# Reshaping a minibinder against a manganese transport regulator

Let's begin with a phenylalanine. It sits on a helix of our target, the manganese transport regulator from Thermoprotei, with an arginine next door and a short strand nearby. Facing it is a minibinder of 64 residues. The structures here are computed rather than measured, so take every effect on binding as a prediction.

The target: MVRKRCEEYLEAIYGMIVSGENPGIRKLARVLGVKPSSVVEYLRKMCEQGYIIYEQGGKINLTARGFRIAQEICRRHKLIKDFLIEIGVPEEIAEKDACYIEHGIHEVTLAKLEEFLEKKFLRTK

The starting design: PPISPRRRRAIDRLSEIALHAVDVGDDELAADVMEYVMNLAAGDPEIARKQKRRFLRARREAAQ

Co-folded model of the target and the binder:
């Protein structure tokens, strides 16, 4: 139901998958700052909505739909973080702010951030 | 050098995502994910061939 929360779950699961970590209830609860019981219930809803699947052995994986959403959020995260670092924000703060902003930013704003970074790269060439 | 356990797990899970993308007809995503899988598996031809074979089989079955 809460789109922002679903995106947070998908982003966390995606990061674990691409790094070769196993997405698990306890690890997700720690990363997301929620109770393990909340993770169990939310994953069940995400499975019903077609964002994740349970593979053999009870392992969690992303569906095609879940993967597309997770990729987009990670693209937004990287773009926002790179912009914040470029304007002088320390990396630790840029990471936290990117996590906050990525779920609520409009596409027109992202496009302008990307354009700025491209112009900056060309100038420093 | 041998593919690490972490990289092997990533290859396996991403391959399953590509297979699911084939199953639901998202051919663009399927191809993009499999390209990434092939890059991750580049250091181990046996793993790369296994995953490519599974992917091509899935595409043939989806085309039926």
């Amino acid at each position: 139901m809460v789109r922002k929360r679903c995106e947070e779950y998908l982003e966390a699961i995606y990061g674990m998958i691409v790094s070769g970590e196993n997405p698990g209830i306890r690890k997700l609860a720690r990363v997301l700052g929620v109770k393990p019981s909340s993770v169990v219930e939310y994953l069940r809803k995400m499975c019903e909505q077609g964002y994740i699947i349970y593979e053999q052995g009870g392992k969690i994986n992303l569906t095609a739909r879940g993967f597309r959403i997770a990729q987009e959020i990670c693209r937004r995260h990287k773009l926002i973080k790179d912009f914040l670092i470029e304007i002088g924000v320390p990396e630790e703060i840029a990471e936290k702010d990117a996590c906050y902003i990525e779920h609520g930013i409009h596409e027109v704003t992202l496009a302008k951030l990307e354009e700025f970074l491209e112009k900056k790269f060309l100038r420093t060439k | 050098p041998p593919i690490s356990p972490r990289r092997r797990r990533a290859i396996d899970r991403l391959s399953e995502i590509a297979l699911h993308a084939v199953d639901v007809g998202d051919d663009e995503l399927a191809a993009d994910v499999m390209e990434y899988v092939m890059n991750l598996a580049a250091g181990d031809p046996e793993i790369a061939r296994k995953q490519k074979r599974r992917f091509l089989r899935a595409r043939r079955e989806a085309a039926q």

The phenylalanine is target F67, and around it gather the binder's L14 and I17, from helix 1, and L29 and V33, from helix 2. Both proteins have an I17, so watch whose is whose. We compare each variant with the working design, the best one so far.

## V24->A

As long as V24->A is included, the binder is predicted to fall far short of the working design. The valine, on helix 1, only grazes target A64, yet with alanine the binder finds no reliable placement. So light a contact doesn't explain the loss.

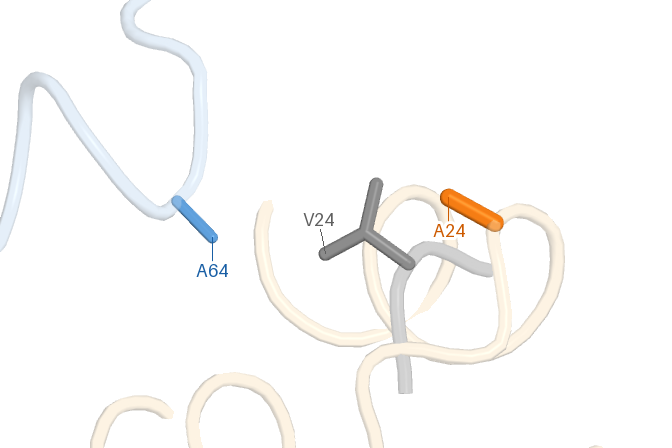
V24->A beside target A64, with the old side chain gray, the new one orange and target residues blue. Dashes in these pictures mark polar contacts in a single prediction; the text goes by what most predictions agree on, which may be fewer bonds.

## A10->E, R13->Q and A21->V

The complex bearing A10->E, R13->Q and A21->V is likely far looser. All three lie on helix 1, where A10 rests on target V18, A21 brushes target A64, and R13 hydrogen-bonds to target N22, I60 and N61. Afterward, the docking is uncertain. A charge against greasy V18 could be costly, but we can't separate the replacements.

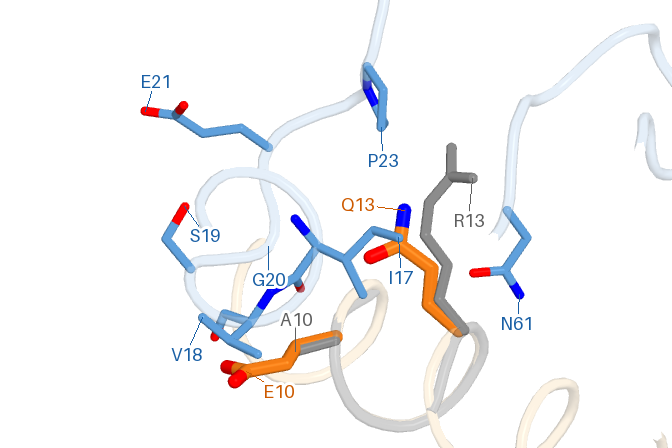
R13->Q and A10->E, laid onto the earlier pose, near target I17, V18 and N61.

## E16->N

Built into the working design, E16->N greatly loosens the modelled binding. The glutamate on helix 1 lies against target E55, negative beside negative. Asparagine keeps that contact, removes the repulsion and adds a hydrogen bond. That all sounds favorable, so the contacts leave this result unexplained.

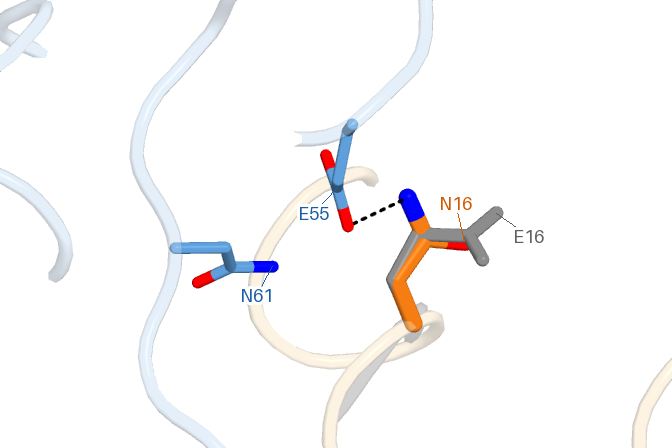
E16->N with target E55 and N61.

## R13->K, I17->T and L29->K

The variant with R13->K, I17->T and L29->K is one to drop, with far weaker predicted binding and no settled position. Beforehand, binder I17 and L29 both press on target F67, while R13 reaches target N22. Putting polar threonine and charged lysine by the ring plausibly spoils its hydrophobic cover, though the lysine at 13 may contribute.

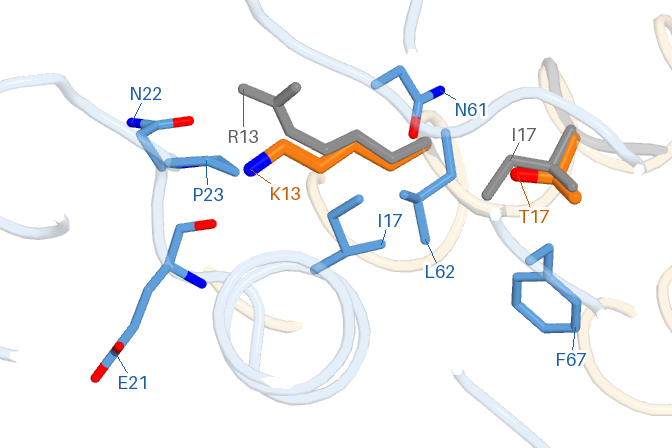
R13->K and I17->T, laid onto the earlier pose, near target N22, N61 and F67.

## R6->I, I17->R and E28->D

Introducing R6->I, I17->R and E28->D sharply lowers the computed affinity, and no dependable complex emerges. Isoleucine cannot reproduce the salt bridge from binder R6 to target E21, and arginine brings a long, charged chain where binder I17 meets target L62 and F67. Either could hurt. E28, on helix 2, only skims target R68, but we can't rule it out.

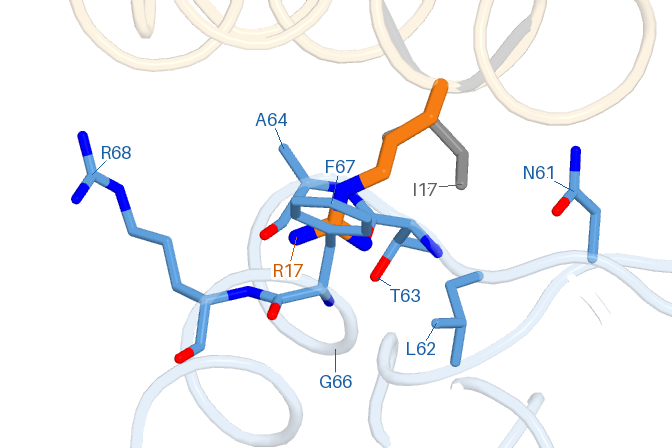
I17->R, laid onto the earlier pose, among target N61, L62 and F67.

## R13->E, V24->A and E28->M

With R13->E, V24->A and E28->M present, we expect the binder to trail the working design badly. Its placement becomes unclear. The charge reverses where binder R13 donated a hydrogen bond to the target's I60 backbone, while the other two positions had only glancing contacts. Remember, though, that V24->A alone does similar damage, so this says little about its companions.

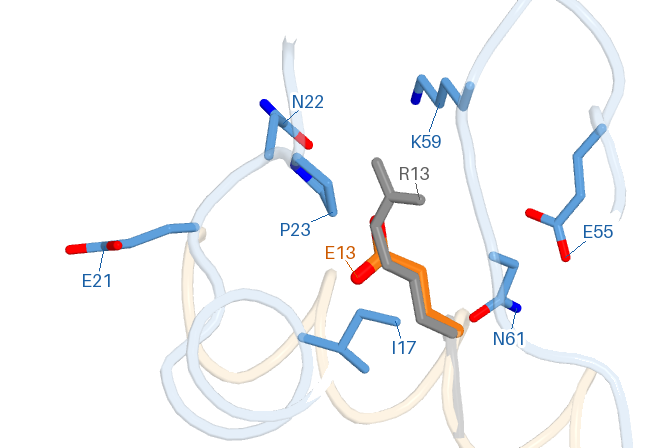
R13->E, laid onto the earlier pose, near target N22, K59 and N61.

## H20->D

The complex bearing H20->D is likely tighter, and this becomes our working design. The histidine on helix 1 leans on target T63 and hydrogen-bonds to the backbone of target A64. Aspartate keeps the bond, although here the T63 packing fades, as does that of binder R13 on target K59. Why a gain? A64 starts a target helix, where free backbone NH groups may welcome a negative charge.

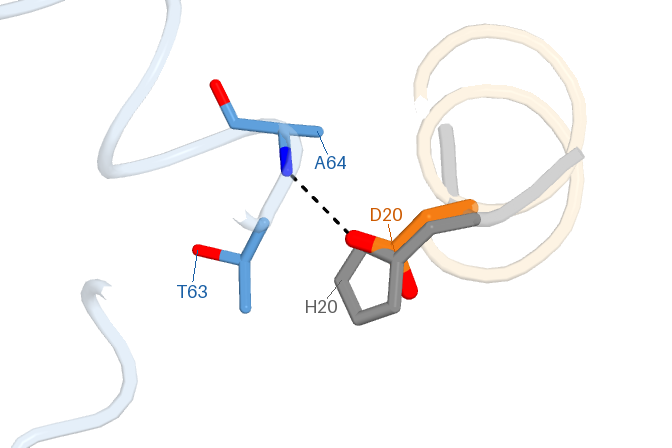
H20->D with target T63 and A64.

## L14->H

Placed in the working design, L14->H is predicted to weaken binding severely. The leucine on helix 1 lies against target I17 and F67, both hydrophobic. With histidine, no convincing arrangement appears. Presumably its flat, polar ring is a poor match for that oily surface.

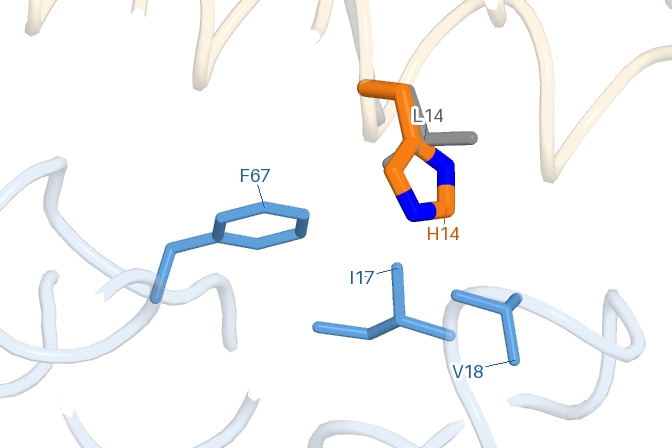
L14->H, laid onto the earlier pose, by target I17, V18 and F67.

## I17->Y

The I17->Y variant is a discard, expected to bind far worse. The binder's isoleucine nestles among target N61, L62 and F67, whereas tyrosine leaves the docking unresolved. You might picture two aromatic rings stacking, but the space is probably too tight for that.

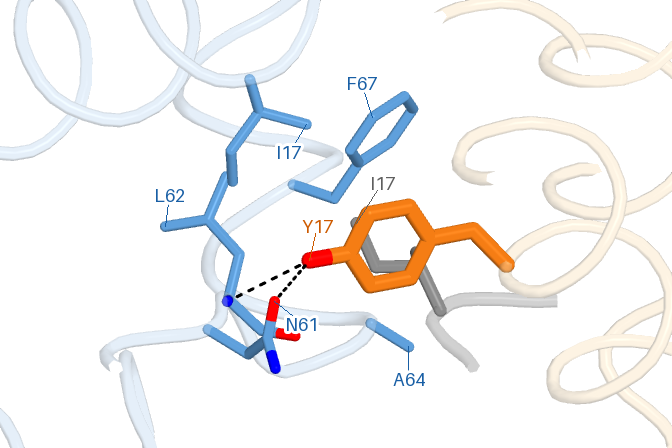
I17->Y with target N61, L62 and F67.

## R13->S, D27->T and Y36->R

Introducing R13->S, D27->T and Y36->R raises the predicted affinity, and all three join H20->D in the working design. Serine gives up arginine's hydrogen bonds to target N22 and I60, but still touches target I17 and bonds through its own backbone to target N61. On helix 2, R36 gains a hydrogen bond to target Y14, where tyrosine had no lasting contact. Position 27 has none before or after. The new bond may help, but the credit belongs to the set.

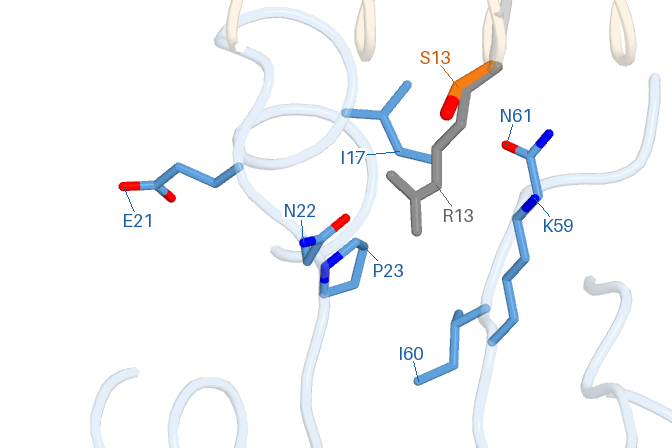
R13->S with target I17, N22, I60 and N61.

## R9->Q

With R9->Q included, the binder is expected to track the working design closely, so R9 stays. On helix 1, glutamine still rests against target G20 but loses arginine's hydrogen bond to that backbone. The bond seems to be worth little, perhaps because water competes for it.

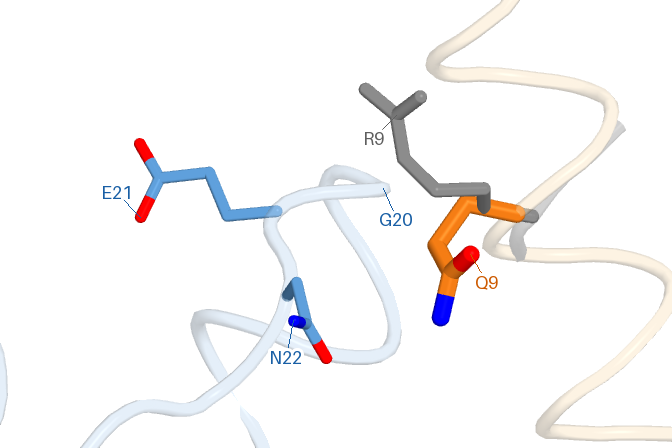
R9->Q beside target G20, E21 and N22.

## A10->G, D20->S and L29->I

The complex carrying A10->G, D20->S and L29->I is likely much looser. Serine loses the hydrogen bond to target A64, and isoleucine loses leucine's packing there while keeping target F67 and R68. Glycine, like alanine, makes only faint contact, and it may soften helix 1. Nearby, binder R6 and R9 lose their bonds to the target backbone. New contacts, including a salt bridge from binder E16 to target K59, apparently don't compensate. We can't single out one cause.

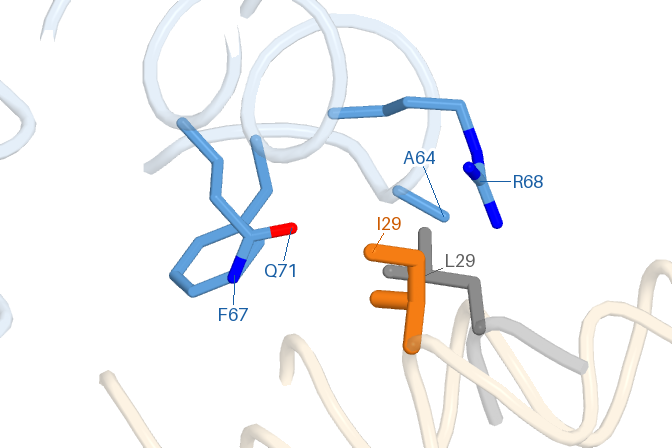
L29->I with target A64, F67, R68 and Q71.

## E16->G

Engineered into the working design, E16->G roughly preserves the modelled binding and isn't carried forward. By now the glutamate merely grazes target N61, and glycine is similarly distant from target N61 and E55, so there seems little to lose. Asparagine's earlier penalty arose in a different background, which may matter.

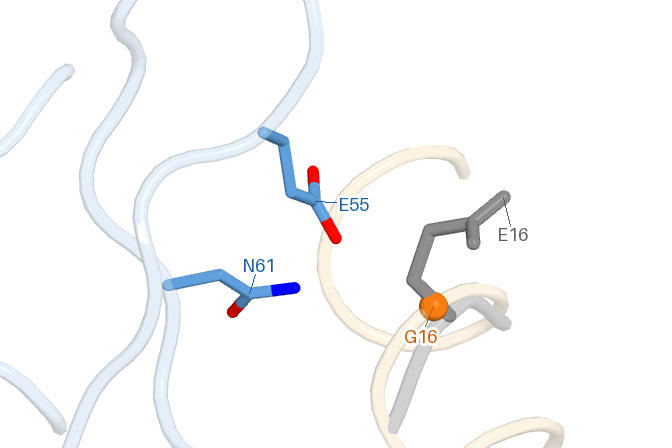
E16->G with target E55 and N61.

## E16->Q, I17->N and D26->W

The variant with E16->Q, I17->N and D26->W goes no further, as its predicted binding is far worse and its position undefined. Asparagine puts a polar amide where isoleucine met target F67, and tryptophan cannot form the salt bridge from the binder's loop to target R68. Both are likelier culprits than position 16, which has just tolerated glycine.

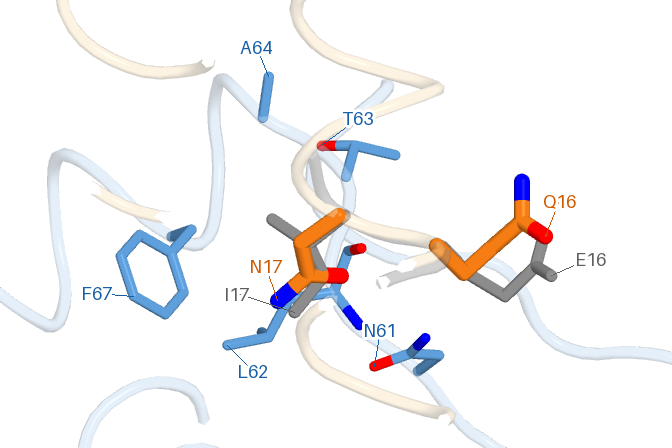
I17->N and E16->Q, laid onto the earlier pose, near target N61, L62 and F67.

## D20->F, E28->R and L29->V

Introducing D20->F, E28->R and L29->V cuts the computed affinity steeply, leaving no trustworthy pose. Phenylalanine's side chain cannot take over aspartate's hydrogen bond to target A64. Binder E28 now forms a salt bridge with target R68, which arginine would repel. Valine has less reach than leucine toward target F67. Any of these could contribute.

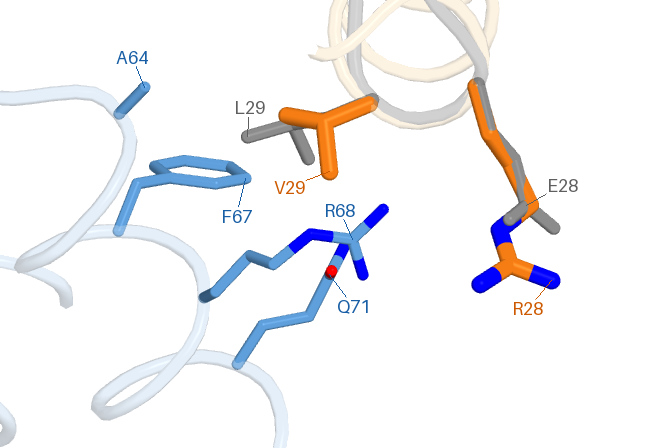
L29->V and E28->R, laid onto the earlier pose, near target A64, F67 and R68.

## I17->L

As long as it carries I17->L, the binder is predicted to lag far behind the working design. Leucine still meets target F67 but trades target N61 and L62 for T63, and binder L14 loses its own contact with F67. These side chains have the same atoms and differ in branching, which suggests that shape matters here as well as greasiness.

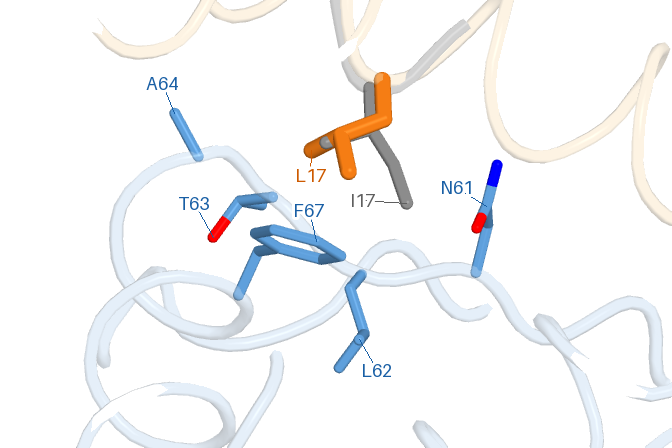
I17->L with target N61, L62, T63 and F67.

## R6->H, S13->A and E28->M

The complex bearing R6->H, S13->A and E28->M is likely about as tight as before, so the working design stands. Histidine stays against target G20 but loses the links to target S19 and E21. Methionine gives up the salt bridge to target R68. Alanine lets go of target I17 but keeps the backbone bond to target N61. The lost contacts look dispensable, unless opposing effects cancel.

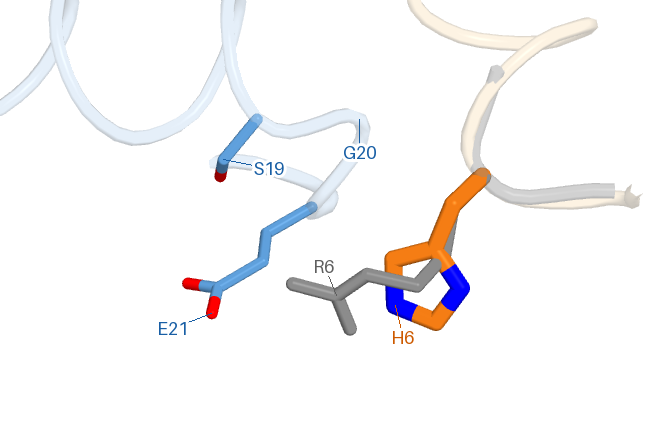
R6->H beside target S19, G20 and E21.

## The design with R13->S, H20->D, D27->T and Y36->R

Our best design overall combines H20->D with R13->S, D27->T and Y36->R. It is predicted to bind far better than the starting design, and its interface is modelled with confidence.

Its sequence: PPISPRRRRAIDSLSEIALDAVDVGDTELAADVMERVMNLAAGDPEIARKQKRRFLRARREAAQ

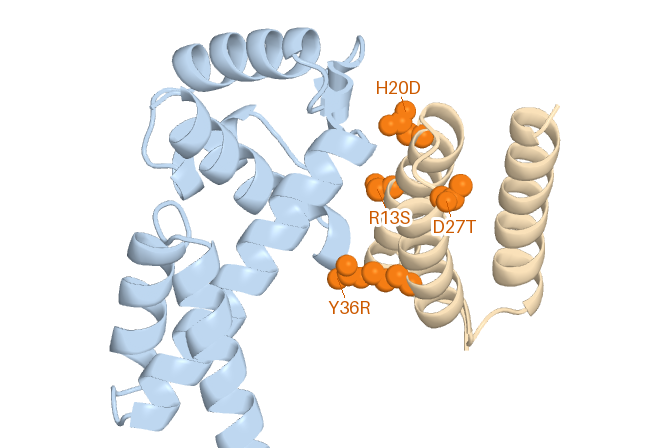
The whole final complex, with the target pale blue, the binder pale orange and side chains that differ from the start as orange spheres.

So what does this target want? The predictions favor hydrophobic cover for target F67, supplied by binder L14, I17, L29 and V33. Keep isoleucine at 17, where even leucine fares badly, and leucine at 14. The case for L29 comes only from combined replacements, and that for V33 only from its contact. Keep binder V24 too, although its role is unexplained.

Around that patch, the predictions favor polar partners: aspartate at binder position 20 for the target's A64 backbone and, as part of a set with T27, a small residue at 13 and an arginine at 36 reaching target Y14. Binder D26 and E28 offer negative charge to target R68, though E28, like binder R6 and R9, appears negotiable. What the predictions advise against is asparagine at 16, at least in the starting background, and above all polar, charged or oversized side chains against the target's F67.